The target is the bacterial ribosome association toxin RatA. Its binding site is a largely hydrophobic surface where a methionine-rich helical segment meets neighbouring strands and loops. The binder is a 63-residue minibinder with three helices. Every structure and binding outcome described here is computed, not measured.

Target sequence: MPAISVIDDIVIQAPAQLIFDVIADYNNFASWCPDYNCTIQGADKISEGVKVDHCLGKPPFTSEFVREIKSIDAPNRIDEAYISGALVGTGSWIFTAESEGTRVAYDCKVDGTGMMMKLVMRLIGTPAHSKVYQNILNSLKNHCEAKVSE

Starting binder sequence: SEEERREELDERLYRLILTMAKRGASPREILDAMIRVYRAYGYDVEVSEEQRENVEAFFANGL

A model of the two together, with the target as the first chain:
């Protein structure tokens, strides 16, 4: 039973493929999302089974975890597993074409690793997580919409 | 009941987190206070350095 089971979304006025390509390019995540760095392990781009290191924040407080790509249905979705670090569970990026753009959603079902992290996540995890992902989605929106205008 | 006791503890810890955060307590101070309350309720808790780092980062970043 995950401590967090939440979907955060936003509508971005850009084609789904453009937005998908921005997210899938994890090595350049920090170019559009402040203080959020990702590194694809052992590859230049994601594919099934590839692991991505995630690091949010600045020293001395960096939230670190690893996500493994479980499936890709480009440009519609990316399914991932949180496999080590502070969080365990699943996350999915979902891109749905709409009349005024693309709805981009992050569907997150995670728990903390260890007793104290589980406790903190149960108490305040959902609002904290949604605030982070709404900020990520707003940054993505700004980046992708600017890119369309180029 | 055990469920009622756990719910009481959860509410107390929630209020502790909010109160201490509002007063500007550090992530470490909040975590240490939570551990003390948890143990005062009779629960045996051991927190590794990695677990401390994860919780402190969560308090700072939200994730």
């Amino acid at each position: 039973m995950p401590a967090i089971s939440v979907i955060d979304d936003i509508v971005i006025q850009a084609p789904a493929q453009l937005i998908f390509d921005v997210i899938a390019d994890y090595n350049n995540f920090a170019s559009w999302c402040p203080d959020y760095n990702c590194t694809i392990q052992g590859a230049d781009k994601i594919s099934e089974g590839v692991k991505v290191d995630h690091c949010l924040g600045k020293p001395p407080f960096t939230s670190e975890f690893v996500r493994e790509i479980k499936s890709i249905d480009a440009p519609n979705r990316i399914d991932e597993a949180y496999i080590s670090g502070a969080l365990v569970g699943t996350g999915s990026w979902i891109f749905t074409a709409e009349s005024e753009g693309t709805r981009v959603a992050y569907d997150c079902k995670v728990d903390g690793t260890g007793m104290m992290m589980k406790l903190v996540m149960r108490l305040i995890g959902t609002p904290a997580h949604s605030k982070v992902y709404q900020n990520i989605l707003n940054s993505l929106k700004n980046h992708c919409e600017a890119k369309v205008s180029e | 009941s055990e469920e009622e006791r756990r719910e009481e503890l959860d509410e107390r810890l929630y209020r502790l987190i909010l109160t201490m955060a509002k007063r500007g307590a550090s992530p470490r101070e909040i975590l240490d206070a939570m551990i003390r309350v948890y143990r005062a309720y009779g629960y045996d808790v051991e927190v590794s350095e990695e677990q401390r780092e994860n919780v402190e980062a969560f308090f700072a970043n939200g994730l």

At the start, the binder's first helix lies against target Leu119, Arg122, Leu123 and Ile124. Its second helix and the following loop meet target Met115, Met116, Leu119, Val120 and Phe61. Its third helix and C-terminus span the target's helical segment and the region around target Leu56, Phe61 and Ser63. Each variant is made from, and compared with, the working design, meaning the best design up to that point.

The first edit, Glu53→Arg in the binder's third helix, is predicted to improve binding. Neither side chain has a lasting contact with the target, and the backbone of binder Leu63 loses a hydrogen bond to target Ser63, so the contacts do not explain the gain. The charge reversal might act through longer-range electrostatics or helix stability. Arg53 enters the working design.

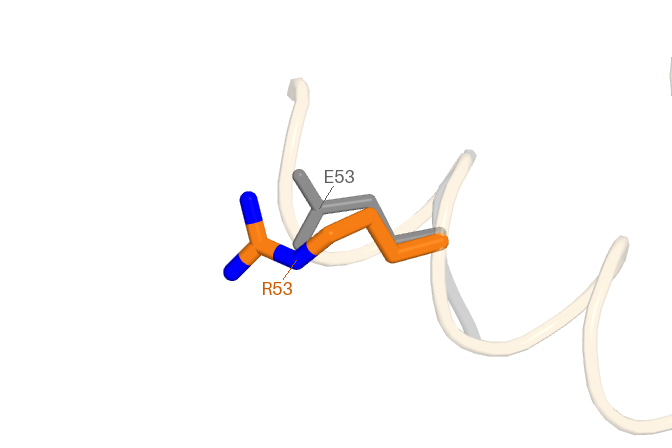
Glu53→Arg, with the old side chain in gray and the new one in orange; target residues, blue in close-ups, are too distant to appear here. These views use one predicted model apiece and draw its polar contacts as dashes; the text counts only contacts that most of the models share.

With Asn54→Ile, at the next position, the modelled interaction gets much weaker. Asparagine rests against target Ala86 and Met117, whereas the isoleucine variant cannot be placed reliably on the target. A branched, nonpolar side chain may fit poorly here, but there are no dependable new contacts to confirm this. Asn54 stays.

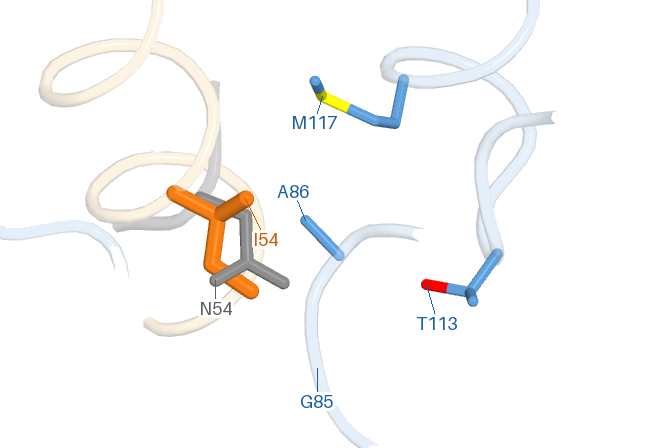
Asn54→Ile beside target Gly85, Ala86, Thr113 and Met117.

In the first helix, Asp10→Glu is predicted to be beneficial. Both acids form a salt bridge with target Arg122, while the side chain's packing shifts from target Leu123 to Leu119, and binder Tyr14 picks up target Leu123. The extra methylene plausibly lets the charges pair more comfortably while adding nonpolar surface. Glu10 is carried forward.

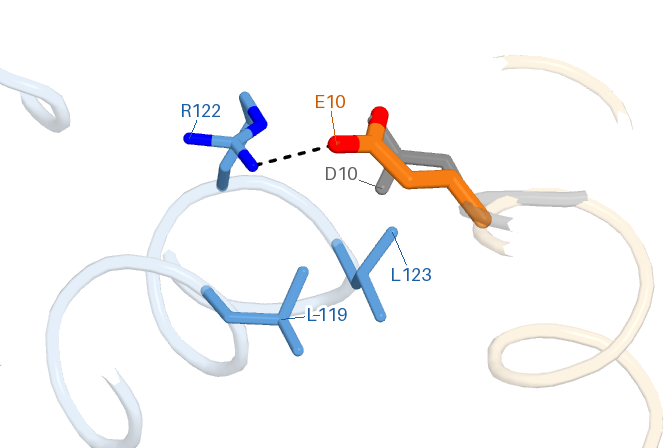
Asp10→Glu with target Leu119, Arg122 and Leu123.

Phe59→His, in the third helix, has a strongly negative predicted effect. The phenyl ring sits on target Val120 and Ile124, which histidine only grazes. The smaller, more polar ring is probably a poor partner for these aliphatic side chains, and the edit is dropped.

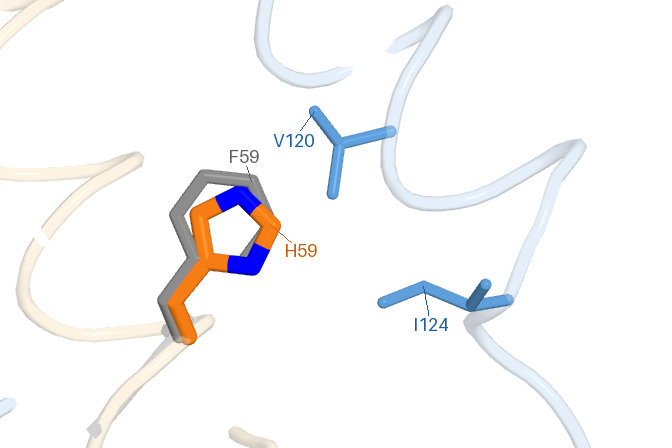
Phe59→His next to target Val120 and Ile124.

Val45→Ile, in the loop after the second helix, is predicted to be neutral. Either residue contacts target Met115. Elsewhere, binder Tyr38 loses that methionine and binder Ala57 gains target Phe61. The added carbon seems to be tolerated without offering anything new, so the working design keeps valine.

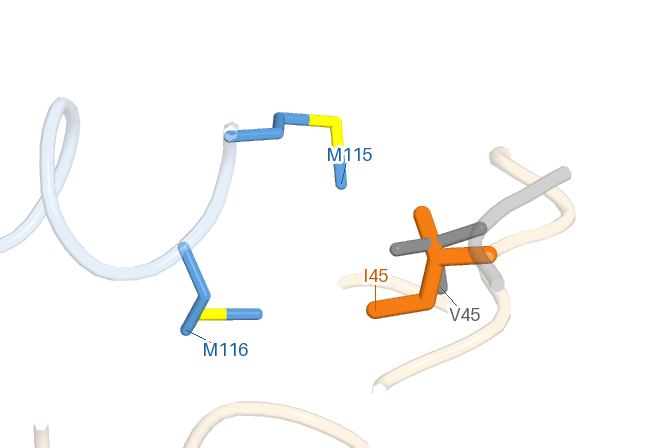
Val45→Ile near target Met115 and Met116.

The third-helix edit Val55→Tyr makes the design far less likely to bind, by the model. Tyrosine retains valine's contacts with target Met116 and Met117 and adds a hydrogen bond to the latter's backbone. However, binder Leu31 loses target Met116, which binder Met34 and Tyr38 now touch, and binder Phe58 loses target Ala128. This reshuffling suggests that the ring is too bulky for the space. Val55 is retained.

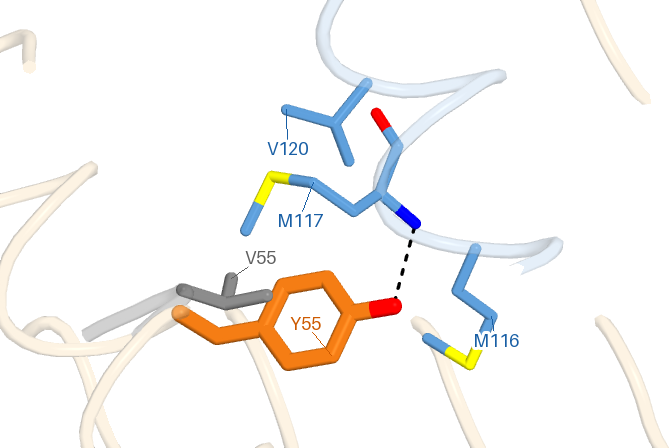
Val55→Tyr among target Met116, Met117 and Val120.

Near the start of the second helix, Pro27→Ile is predicted to impair binding severely. Proline lies against target Phe61, while isoleucine finds no stable partner on the target. Proline rings often stack well on aromatic rings and also suit the first turn of a helix, so hydrophobicity alone may be no substitute. The edit is discarded.

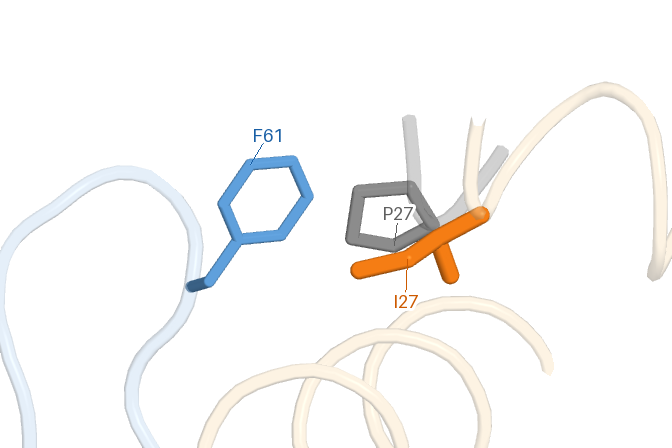
Pro27→Ile with target Phe61.

For Gly62→Leu, at the end of the third helix, the predicted effect is strongly negative. Glycine only skims target Ala128, His129 and Val132, whereas leucine presses against Ala128 and Val132. Meanwhile, binder Asn61 stops packing against target Leu56. Glycine may be needed for a close approach, or for a helix-ending backbone shape that leucine adopts poorly. Gly62 remains.

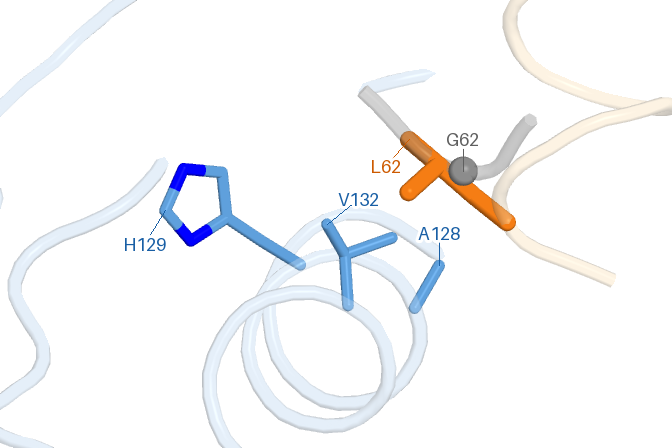
Gly62→Leu beside target Ala128, His129 and Val132.

Leu13→Tyr, in the first helix, is predicted to be highly deleterious. In the working design, leucine makes only marginal contact with target Leu119 and Leu123, and with tyrosine the model finds no trustworthy arrangement of the complex. A large, hydroxyl-bearing ring might disturb either this nonpolar patch or the binder's own core. Leucine is kept.

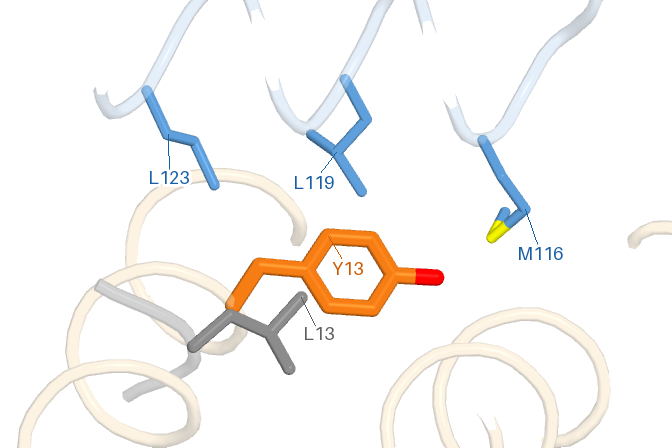
Leu13→Tyr with target Met116, Leu119 and Leu123.

The modelled interaction is essentially unchanged by Ile35→Leu in the second helix. Leucine turns a glancing contact with target Met116 into a fuller one, and binder Ala57 gains target Phe61. The extra packing brings no evident advantage, suggesting that either isomer serves here. The working design keeps Ile35.

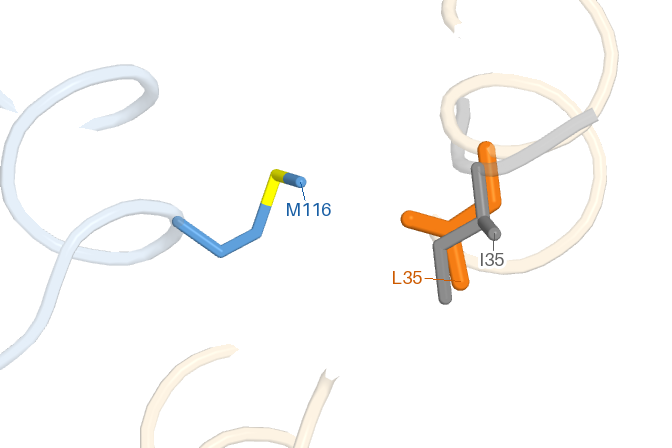
Ile35→Leu next to target Met116.

With Pro27→Ala in the second helix, the modelled interaction becomes far weaker. Like isoleucine, alanine fails to hold proline's contact with target Phe61, and this time no other contact changes. Since a small and a large replacement fare alike, the likely cause is loss of the proline ring rather than crowding. Pro27 stays.

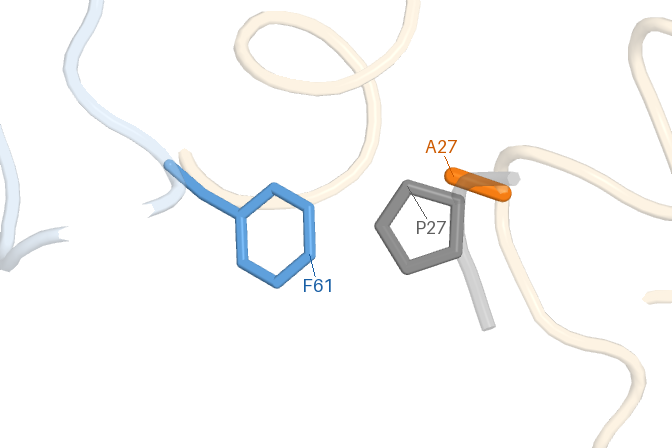
Pro27→Ala with target Phe61.

At the binder's C-terminus, Leu63→Ala is predicted to impair binding greatly. Leucine nestles among target Leu56, Phe65, His129, Val132 and Tyr133, and in this comparison its backbone hydrogen-bonds to target Ser63. Alanine sustains none of these contacts, presumably because a methyl group is too short to anchor the chain end in this pocket. The edit is not adopted.

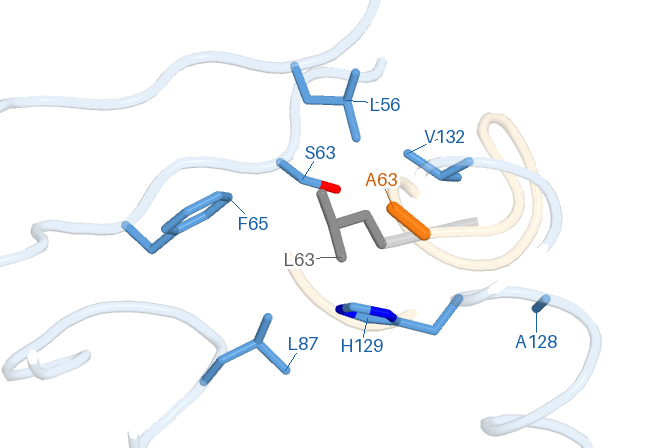
Leu63→Ala with target Leu56, Ser63, Phe65, Leu87, Ala128, His129 and Val132.

By the model, Phe59→Gln in the third helix leaves the design much less likely to bind. Where phenylalanine covers target Val120 and Ile124, glutamine merely brushes Val120, and neighbouring binder Phe58 slips off target Ile124 and Ala128. Together with the histidine variant, this points to a need for a large nonpolar side chain. Phe59 is retained.

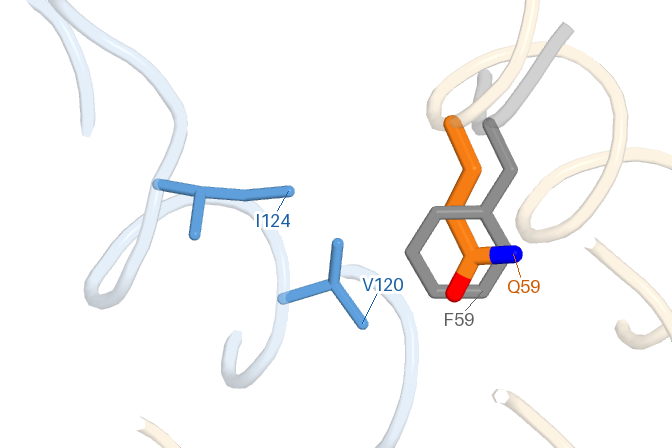
Phe59→Gln next to target Val120 and Ile124.

Leu63→Ile, at the C-terminus, has no appreciable predicted effect. Isoleucine still reaches target Leu56, Phe65, His129 and Val132, although it gives up target Tyr133 and the backbone hydrogen bond to target Ser63. Set against the alanine result, this suggests that hydrophobic bulk matters more than exact shape. Leucine remains in the working design.

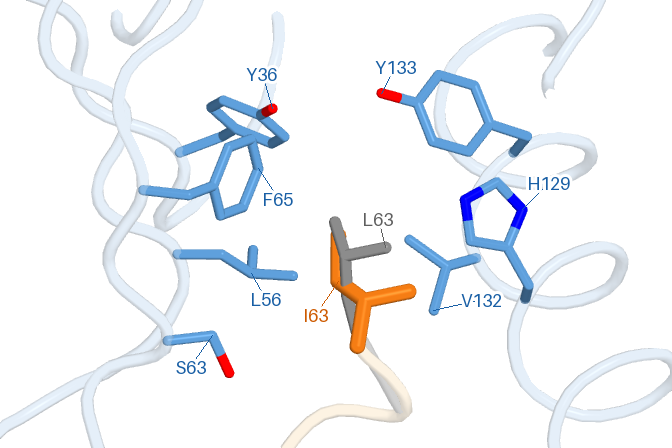
Leu63→Ile with target Tyr36, Leu56, Ser63, Phe65, His129, Val132 and Tyr133.

In the first helix, Leu13→Phe is predicted to be strongly deleterious. Phenylalanine meets target Leu119 more fully than leucine does, and binder Met34 and Tyr38 gain target Leu119 and Met116, respectively, so the contacts do not account for the result. Because both aromatic replacements fare badly, ring bulk is a likelier cause than tyrosine's hydroxyl. Leu13 stays.

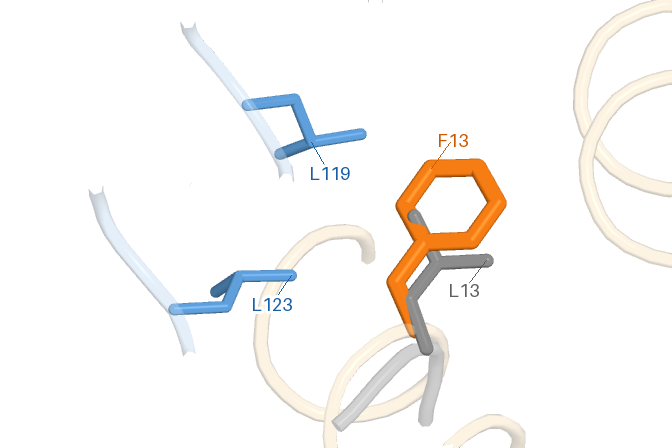
Leu13→Phe beside target Leu119 and Leu123.

A variant combining Tyr14→Arg in the first helix with Asn61→Ala in the third is predicted to be neutral. Tyrosine lies on target Leu123 and Ile124; arginine keeps only Leu123 but also hydrogen-bonds to its backbone. Asparagine packs against target Leu56 and hydrogen-bonds to target Ser63 and the backbones of target Leu56 and Phe61, whereas alanine scarcely reaches target Leu56 and Val132. The edits may offset each other, or each may matter little. The pair is not adopted.

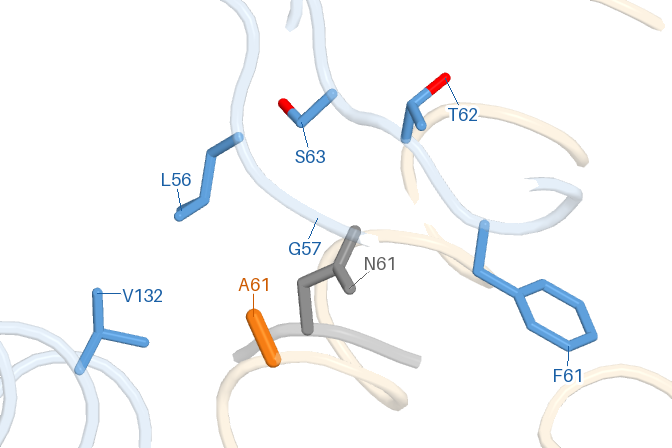
Asn61→Ala with target Leu56, Gly57, Phe61, Thr62, Ser63 and Val132.

A variant combining Tyr14→Arg with Asn61→Leu is predicted to improve binding. Arginine again lies along target Leu123 and bonds to its backbone, while leucine gives up asparagine's hydrogen bonds but keeps the packing against target Leu56. This variant differs from the preceding one only at binder position 61, so leucine appears preferable to alanine there, probably for its greater nonpolar reach. Arginine's own contribution is not isolated. Both edits enter the working design.

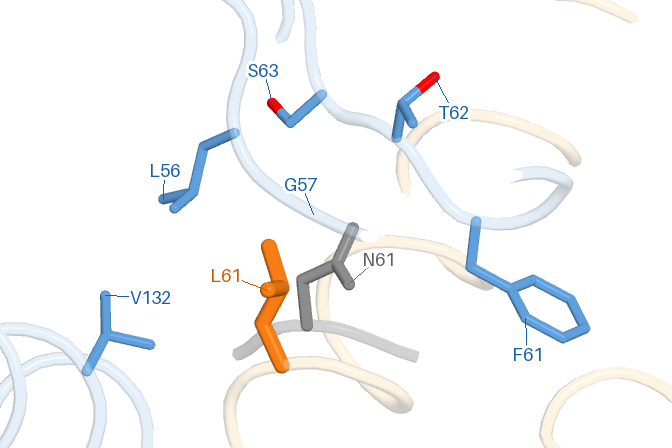
Asn61→Leu with target Leu56, Gly57, Phe61, Thr62, Ser63 and Val132.

The best design overall carries Asp10→Glu, Tyr14→Arg, Glu53→Arg and Asn61→Leu. Its modelled interaction is far stronger than that of the starting design, and its interface is predicted with confidence.

Final binder sequence: SEEERREELEERLRRLILTMAKRGASPREILDAMIRVYRAYGYDVEVSEEQRRNVEAFFALGL

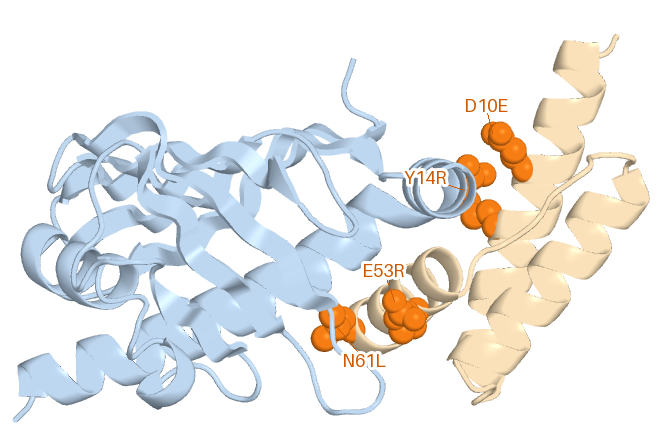
The final complex, with the target in pale blue, the binder in pale orange and the side chains that differ from the start as orange spheres.

Against RatA, the predictions favor a closely fitted hydrophobic interface centred on the binder's third helix. Binder Val55, Phe58 and Phe59 cover the target's helical surface around Met117, Val120 and Ile124. Position 55 appears to need a compact side chain and position 59 a large nonpolar one, while Phe58 has broad contacts but is untested. Binder Pro27 is preferred against target Phe61, and leucine at binder position 61, alongside Arg14, suits target Leu56. Binder position 63 favors a bulky aliphatic residue, although its placement is uncertain: in the final model it rests on target Ile124, with a backbone hydrogen bond to target Lys131, instead of occupying its earlier pocket.

Among polar residues, the predictions favor binder Glu10 opposite target Arg122, Arg53 despite its lack of direct contact, and Asn54 over isoleucine. They disfavor aromatic rings at binder positions 13 and 55, polar replacements for Phe59, loss of Pro27, a bulky residue in place of Gly62 and shortening of the Leu63 side chain. Added contacts alone are a poor guide on this surface, since several larger side chains touch the target more yet sharply weaken the modelled interaction.